Side-chain recognition between a minibinder and a DUF7448 protein

The target was a DUF7448 domain-containing protein, and the binder was a helical miniprotein of 76 residues. All structures and binding effects described here were predicted by a model, and experiments might show otherwise.

Target sequence: MYKHASISDLLGKTIKQITGLEAGSDSVDFECEDGSLFRMYHQQDCCESVSINDIEGDTSDLVGQPLVVAEDVSSEDFPAPPGYYVESYTWTFYRLATAKGFVVIRWLGESNGYYSESVDFSRIN

Starting design: QPGEPLTPRQEGLVAIFAALLAAYKAENGQYPSENEALDRFYDFLEANGIDFMDEEEYRVVLRAVKREWRAAKRAQ

The two are predicted to dock like this:
Amino acid sequence: MYKHASISDLLGKTIKQITGLEAGSDSVDFECEDGSLFRMYHQQDCCESVSINDIEGDTSDLVGQPLVVAEDVSSEDFPAPPGYYVESYTWTFYRLATAKGFVVIRWLGESNGYYSESVDFSRIN
Amino acid sequence: QPGEPLTPRQEGLVAIFAALLAAYKAENGQYPSENEALDRFYDFLEANGIDFMDEEEYRVVLRAVKREWRAAKRAQ
């Protein structure tokens, strides 16, 4: 059963496996060693596009050690990627880190202004 | 794309969300971010022992409250 969660719920957890953490993805699963399973995703309504635009850092650094950083920020003030027009957009940045390294996940949501451009985060077990 | 009609229970859940948005705006002069609005909504449900019937209700309500938030932001 899905339950709304905060990215900070990952703090102190040791991730065992990450599935789907790549540019272009719209769903990422974090399986923690304590058996908890979290999903970072966008629940599609209709006519918006929300997916991972790019990832900075080595994502394998997030596995096998406790997370010491787990935070997010959203902004409509950052410019859209150059080269095209979009009527409405939202950036959501996730900052995750272990002692091994720091990863930034940048989601971009785009719509005509009538649909959610946010990223969802849920415990799914 | 037309959405499924909400049940009366689901309409009640969306009304709770709308009331929380209105209270936040009255207190702060502006609506919260979408993530803050959702956090406050789910915290309220948990604090009052309100659970979703199943995963389908969770998805339907999430979609509806997101639409509610977007409509509120467009109107301010």
């Amino acid at each position: 059963m899905y339950k709304h969660a905060s990215i900070s719920d990952l703090l102190g957890k040791t991730i065992k496996q990450i599935t789907g953490l790549e540019a272009g993805s719209d769903s990422v699963d974090f399986e923690c060693e304590d058996g908890s399973l979290f999903r970072m995703y966008h629940q599609q309504d209709c006519c918006e596009s929300v997916s991972i635009n790019d990832i900075e850092g080595d994502t394998s650094d997030l596995v096998g050690q406790p997370l010491v950083v787990a935070e997010d920020v959203s902004s409509e003030d950052f410019p859209a990627p150059p080269g095209y027009y979009v009527e409405s957009y939202t950036w959501t940045f996730y900052r995750l880190a272990t002692a091994k390294g720091f990863v930034v996940i940048r989601w971009l949501g785009e719509s005509n202004g009538y649909y959610s451009e946010s990223v969802d985060f849920s415990r799914i077990n | 794309q037309p959405g499924e009609p909400l049940t009366p229970r689901q309409e009640g859940l969306v009304a709770i969300f709308a009331a929380l948005l209105a209270a936040y705006k009255a207190e702060n002069g502006q609506y919260p971010s979408e993530n803050e609005a959702l956090d406050r909504f789910y915290d309220f449900l948990e604090a009052n022992g309100i659970d979703f019937m199943d995963e389908e209700e969770y998805r339907v309500v999430l979609r509806a409250v997101k639409r509610e938030w977007r409509a509120a932001k467009r109107a301010q």

The starting design met the target mainly through helix 3. At one end of that helix, Glu55 and Tyr58 rested on target Tyr2. In the middle, Arg59 and Leu62 lay against target Gln43, while Lys66 and Arg67 formed salt bridges with target Asp120 and Asp45, respectively. At the far end, Arg70 and Arg74 met the target loop around Tyr114. From helix 2, Glu34 hydrogen-bonded to target Ser116 and Ser118, and Asp39 and Tyr42 engaged target His4. The binder's first residue, Gln1, touched target Cys46.

Each mutant was compared with its parent, the best design up to that point. All swaps were in the binder.

1. L62Y put an aromatic ring in place of the helix 3 leucine that lay against target Gln43. The mutant was predicted to bind far worse and was dropped. It could not be placed reliably on the target, so its contacts were unknown. Tyrosine may have been too bulky for the middle of the interface.

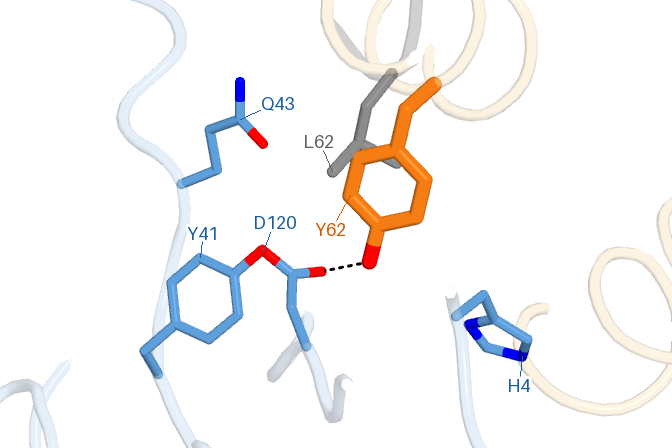
L62Y is shown with the old side chain in gray, the new one in orange, and target His4, Tyr41, Gln43 and Asp120 in blue. These views use one predicted model apiece and draw its polar contacts as dashes; only those that persist from model to model count as bonds in the text.

2. M53L replaced a loop methionine that only grazed target Met1. Predicted affinity was essentially unchanged, and the parent was retained. Leucine made the same glancing contact, which suggested that the target had little means of telling these hydrophobic side chains apart.

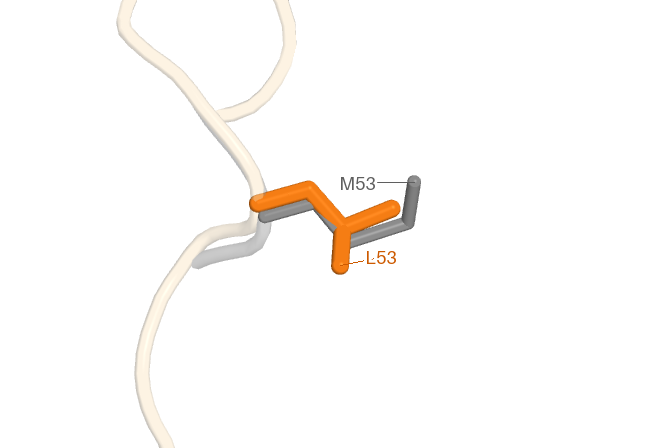
M53L is shown with no target residue near enough to be drawn.

3. E55D shortened the helix 3 acid that rested on target Tyr2. The swap was predicted to boost binding, and this mutant became the parent. Asp55 lay against target Met1 and Tyr2 and hydrogen-bonded to the Tyr2 backbone. Elsewhere, Lys66 gained a hydrogen bond to target Ser118, while Arg59 lost its backbone bond to target Gln43. The shorter side chain probably held its carboxylate at a better distance from the target's main chain.

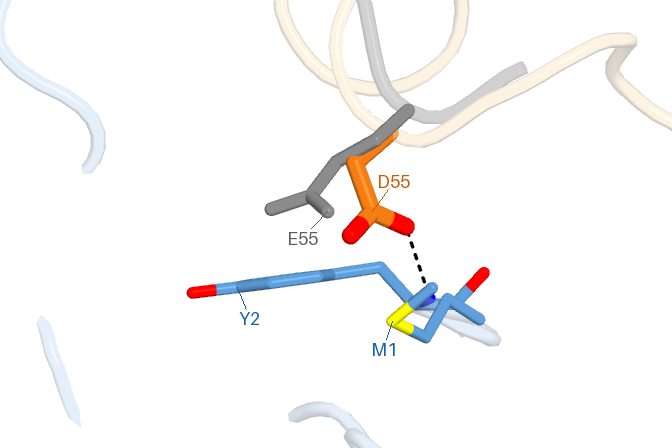
E55D is shown beside target Met1 and Tyr2.

4. Y42L/L62Q/K66T altered the tyrosine on target His4, the leucine on target Gln43, and the lysine that engaged target Ser116, Ser118 and Asp120. Predicted binding was far weaker, and the swaps were discarded. No dependable model of the complex emerged. Loss of the lysine's charge was a plausible cause, but its share could not be separated from that of the other swaps.

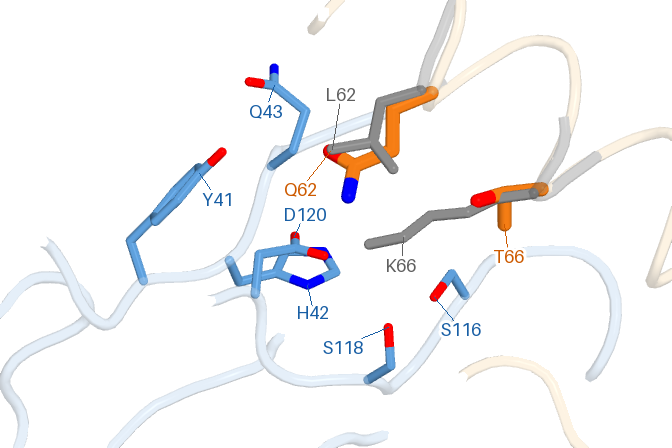
K66T and L62Q are overlaid on the parent's pose near target Gln43, Ser116, Ser118 and Asp120.

5. Y58L removed a helix 3 ring that spanned target Tyr2, Lys3 and His4, along with the hydroxyl bonded to target Ser122. Predicted affinity was lower, so Tyr58 stayed. Leucine kept only the Tyr2 contact, and gains elsewhere, including a salt bridge from Arg63 to target Asp45, did not compensate. The site appeared to need more reach than leucine offered.

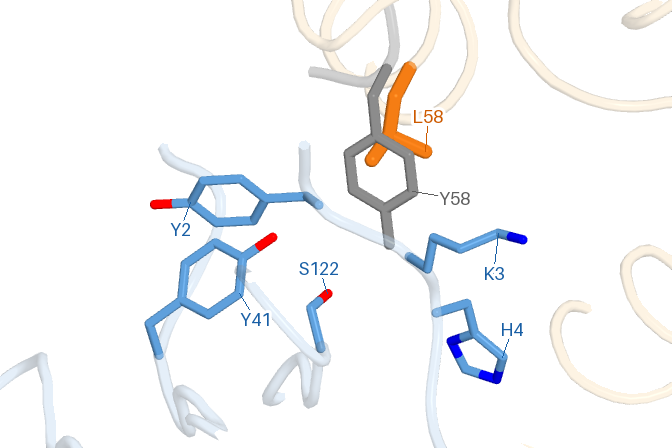
Y58L is shown among target Tyr2, Lys3, His4, Tyr41 and Ser122.

6. Y42G stripped away the helix 2 side chain that leaned on target His4. This was predicted to destabilize the complex and was not kept. Glycine made no lasting contact with the target. Both the missing surface and glycine's poor helix propensity could have contributed.

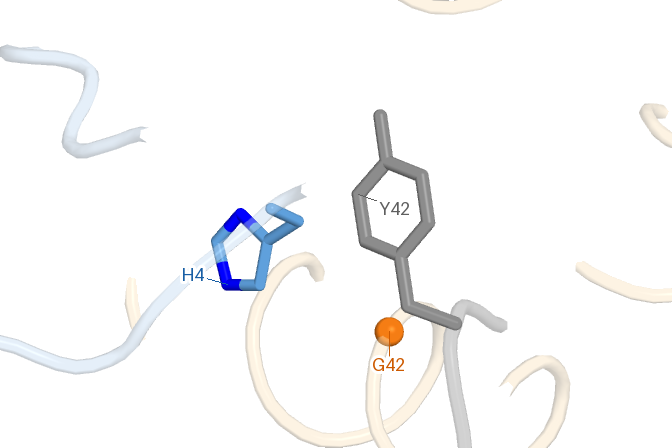
Y42G is shown next to target His4.

7. R67K exchanged one positive residue for another at the salt bridge with target Asp45. The mutant was predicted to bind worse, and the parent stood. Lys67 held no steady contact, and Arg70 lost its hydrogen bond to the backbone of target Tyr115, although Arg63 now paired with target Asp45. Charge alone seemed insufficient, perhaps because arginine's longer reach and broad guanidinium group suited the carboxylate better.

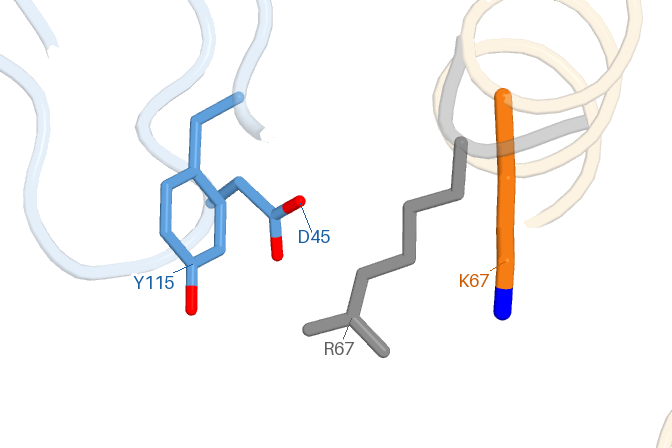
R67K is shown with target Asp45 and Tyr115.

8. L62D/K66Q/R74I changed the leucine on target Gln43, the lysine paired with target Asp120, and an arginine that hydrogen-bonded to target Tyr114 and the Gly113 backbone. Predicted affinity was much lower, and the mutant was set aside. Its position on the target was too uncertain to assign contacts. Removing positive charges while adding an acid probably suited this acidic surface poorly, though no single swap could be blamed.

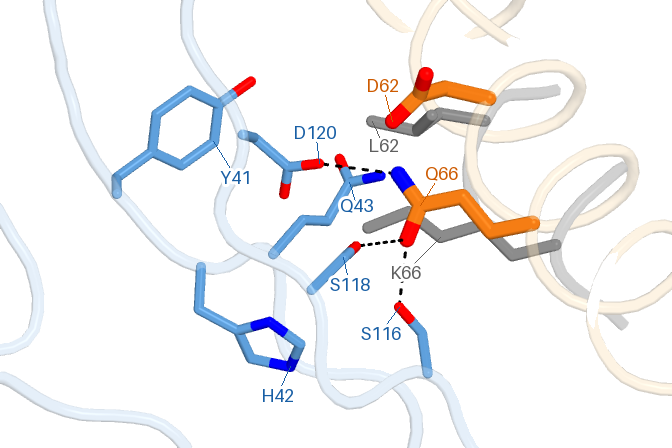
K66Q and L62D are shown near target Gln43, Ser116, Ser118 and Asp120.

9. K66Q, on its own, neutralized the lysine that touched target Ser116, bonded to Ser118 and paired with Asp120. The swap was predicted to diminish binding sharply and was rejected. Glutamine hydrogen-bonded to both target serines, but the salt bridge was gone. Because the serines remained engaged, the loss pointed to the charge pair with target Asp120 as the lysine's main contribution.

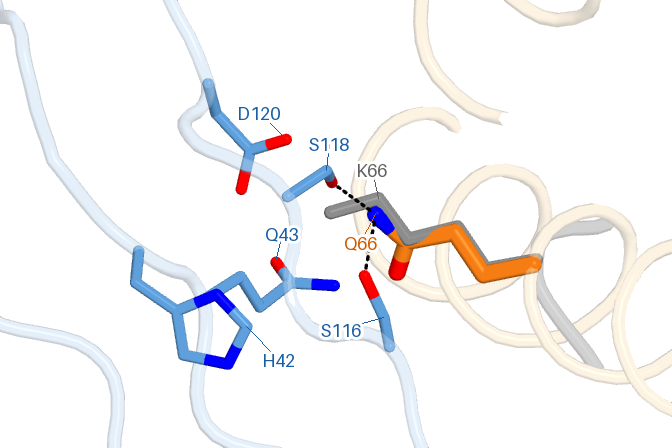
K66Q is shown facing target Ser116, Ser118 and Asp120.

10. E34Q turned the helix 2 acid that hydrogen-bonded to target Ser116 into an amide. Predicted binding was much weaker, and Glu34 was retained. With no trustworthy pose, contacts could not explain the result. One possibility was that the target's serines favored a carboxylate, which is a stronger hydrogen-bond acceptor than an amide of similar shape.

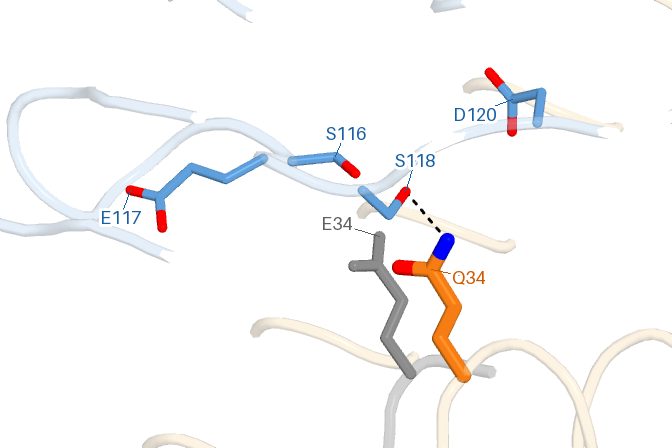
E34Q is shown alongside target Ser116, Glu117, Ser118 and Asp120.

11. R70E reversed the charge of a residue that lay across target Tyr114 and Tyr115 and bonded to the Tyr115 backbone. This mutant was predicted to bind far worse and went no further. No bound arrangement could be assigned with confidence. A glutamate side chain could not have donated arginine's hydrogen bond, and it may also have been repelled by target Asp45 and Glu117.

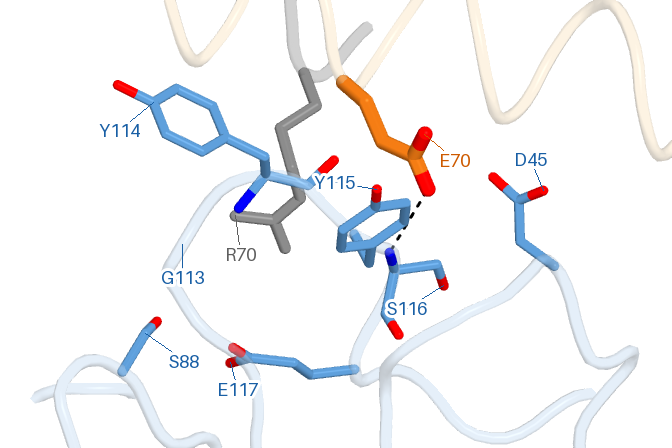
R70E is shown by target Asp45 and the target loop from Gly113 to Glu117.

12. E46P/Y58F/R74M replaced a helix 2 glutamate that brushed target Lys3, the tyrosine bonded to target Ser122, and the arginine bonded to target Gly113 and Tyr114. Together the swaps were predicted to destabilize the complex, and none was kept. Phe58 and Met74 preserved the packing of their predecessors but not the hydrogen bonds, and Pro46 had no steady partner. The lost bonds, strain from a proline within a helix, or both could have been responsible.

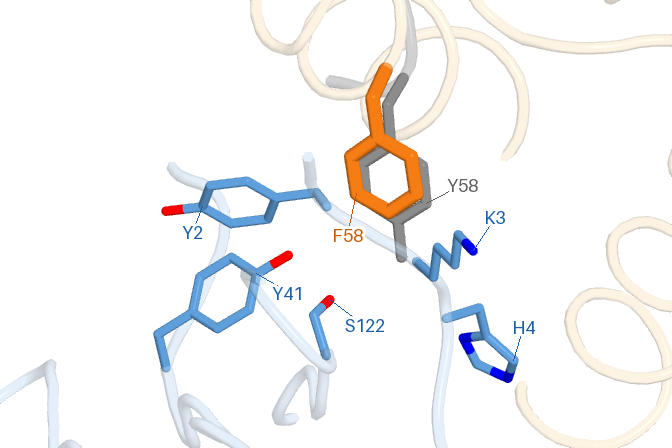
Y58F is shown with target Tyr2, Lys3, His4 and Ser122.

13. Y58V put a small branched residue where tyrosine had covered target Tyr2, Lys3 and His4 and bonded to Ser122. Predicted binding was weaker, leaving the parent in place. Valine only skimmed target Met1 and Tyr2. Contacts from Asp55 to target Tyr2, Leu62 to target Gln43 and Lys66 to target Ser118 also lapsed, although Arg63 and Arg70 gained salt bridges. Like leucine, valine was probably unable to fill the ring's space.

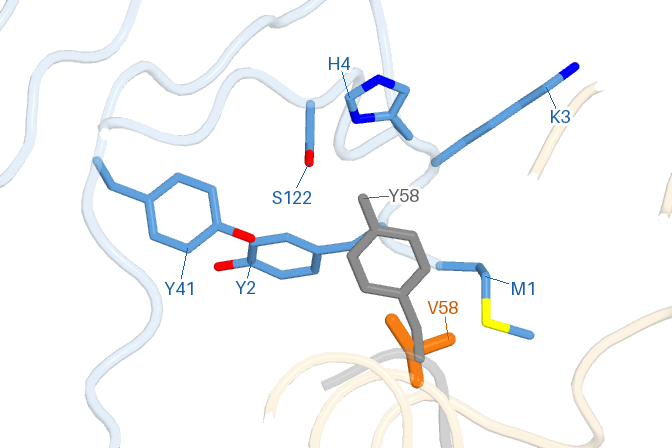
Y58V is shown near target Met1 through His4, Tyr41 and Ser122.

14. Q1P replaced the binder's first residue, which in the current parent had no persistent target contact. Predicted affinity was higher, and the swap was carried forward with E55D. Proline nestled against target Cys46 and Cys47. Arg70 gained contact with target Gly113, while Tyr58 and Arg63 lost their packing on target His4 and Asp45, respectively. A compact, nonpolar ring likely suited the cysteines better than a flexible amide did.

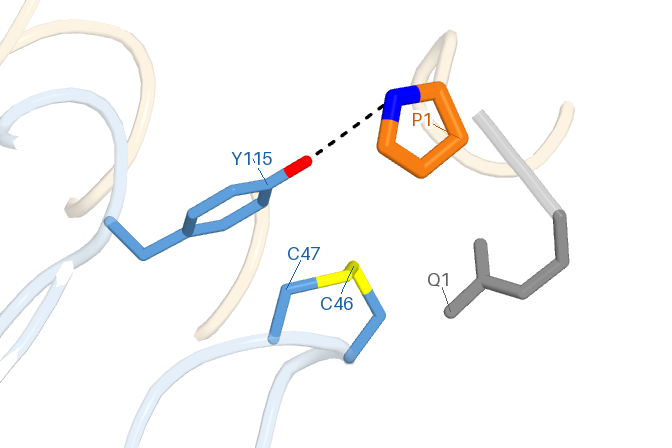
Q1P is shown by target Cys46, Cys47 and Tyr115, with the old binder overlaid on the new pose.

15. D55T exchanged the aspartate that lay on target Met1 and Tyr2, bonded to the Tyr2 backbone, for a neutral residue. The mutant was predicted to bind worse, so Asp55 remained. Threonine kept the interactions with target Tyr2 but not Met1. Among other shifts, Pro1 left target Cys47, and Tyr58 lost a hydrogen bond to the backbone of target His4. Taken with E55D, this suggested a preference for a side chain both short and negatively charged.

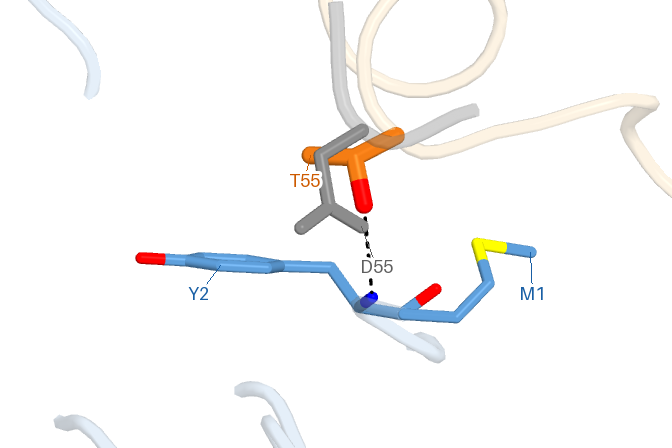
D55T is shown against target Met1 and Tyr2.

16. F52Q put a polar residue in place of a loop phenylalanine that had no regular contact with the target. It was predicted to stabilize the complex and joined the parent. Gln52 was no more engaged, but packing appeared between Glu34 and target Ser118, Tyr58 and target His4, and Arg63 and target Asp45. Contacts at the swapped position did not explain the gain, which may have been indirect.

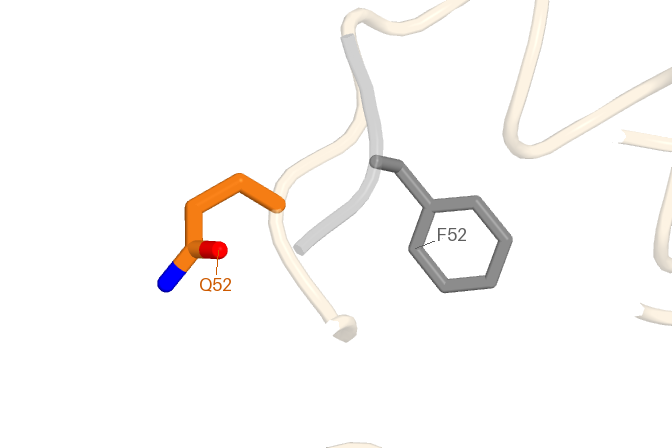
F52Q is shown with the old binder overlaid on the new pose and no target residue close enough to draw.

17. L38Y/R59A/E68V changed a helix 2 leucine at the fringe of target His4 and Asp120, the arginine resting on target Gln43, and a helix 3 glutamate with no steady target partner. Predicted binding was stronger, and all three swaps were kept. Tyr38 only grazed target His4, Ser116 and Ser118, Ala59 scarcely reached target Gln43, and Val68 stayed unengaged. Arg63 moved from target Asp45 onto Gln43 and Gln44, and Lys66 added a hydrogen bond to target Ser116, while Asp55 and Tyr58 lost some packing. The benefit may have come from these rearrangements, but it could not be assigned to any one swap.

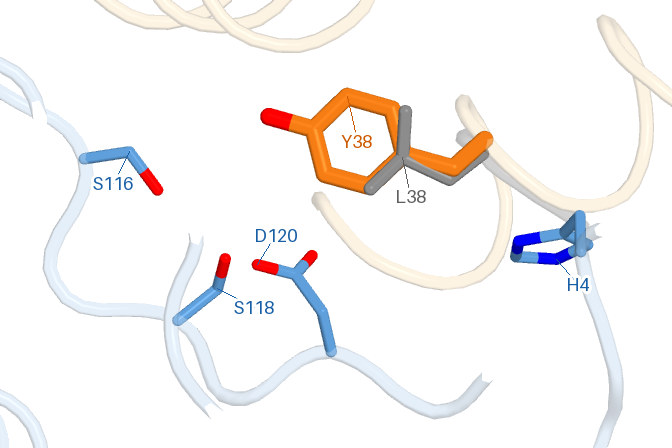
L38Y is shown near target His4, Ser116, Ser118 and Asp120.

18. Y42F removed the hydroxyl from the ring that lay on target His4. The mutant was predicted to bind about as well as the parent, which was retained. Phenylalanine preserved the contact, and Arg63 again touched target Asp45. Set beside Y42G, this implied that the ring mattered and the hydroxyl added little.

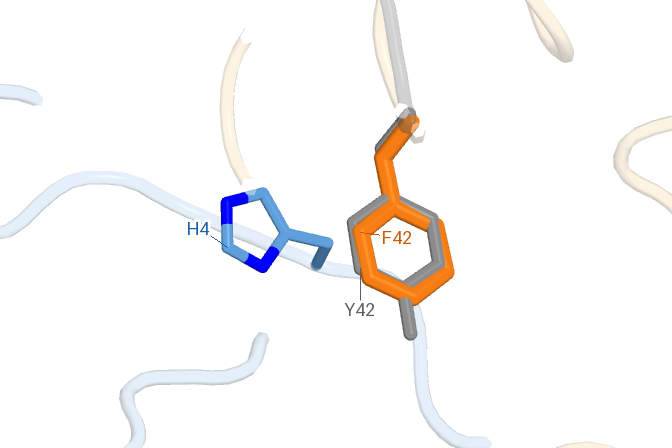
Y42F is shown beside target His4.

19. Y38R/Y42H/K66S replaced the tyrosine that skirted target His4, Ser116 and Ser118, the tyrosine resting on target His4, and the lysine bonded to both serines and to target Asp120. Predicted affinity was far lower, and the mutant was not adopted. Arg38 took over the salt bridge with target Asp120 and bonded to target Ser118 and the Val119 backbone. His42 stayed on target His4, but Ser66 hardly reached target Ser116, and Lys73 lost a salt bridge with target Glu76. The result agreed with K66Q and suggested that a charge supplied from helix 2 could not stand in for Lys66, although the swaps were not separated.

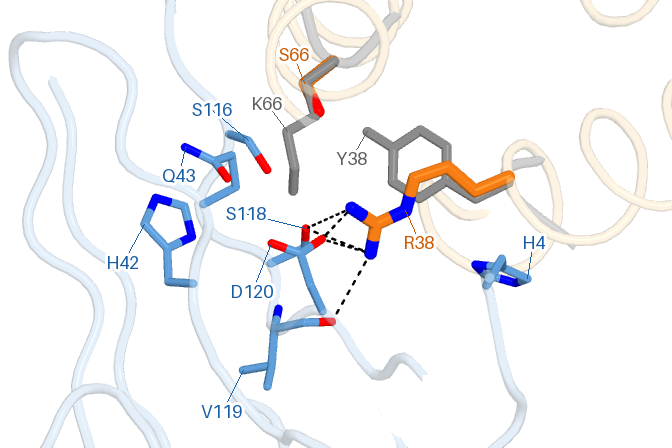
Y38R and K66S are shown around target Ser116, Ser118, Val119 and Asp120.

The best design overall was mutant 17, which carried Q1P/L38Y/F52Q/E55D/R59A/E68V and was predicted to bind far better than the starting design.

Final design: PPGEPLTPRQEGLVAIFAALLAAYKAENGQYPSENEAYDRFYDFLEANGIDQMDDEEYAVVLRAVKRVWRAAKRAQ

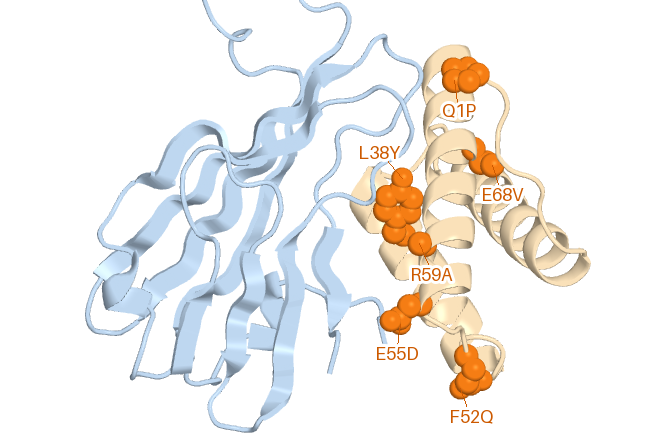
The final complex is shown with the target in pale blue, the binder in pale orange, and the side chains that differ from the start as orange spheres.

Against this target, the predictions favored a helix with precisely placed positive side chains: lysine at 66 for target Asp120 and the nearby serines, arginine at 67 for target Asp45, and arginine at 70 for the target loop bearing Tyr114, Tyr115 and Glu117. They also favored glutamate at 34 facing target Ser116 and Ser118, and leucine at 62 against target Gln43. Along the target's N-terminal segment, the preferred binder residues were aspartate at 55, tyrosine at 58, and tyrosine or phenylalanine at 42. At the margins, proline at 1 and glutamine at 52 each raised predicted affinity, as did Tyr38, Ala59 and Val68 as a set.

The single swaps that the predictions most disfavored neutralized position 34 or 66, reversed the charge at 70, or placed a bulky tyrosine at 62. Smaller but clear predicted losses followed from removing the ring at 42 or 58, or from using threonine at 55 or lysine at 67.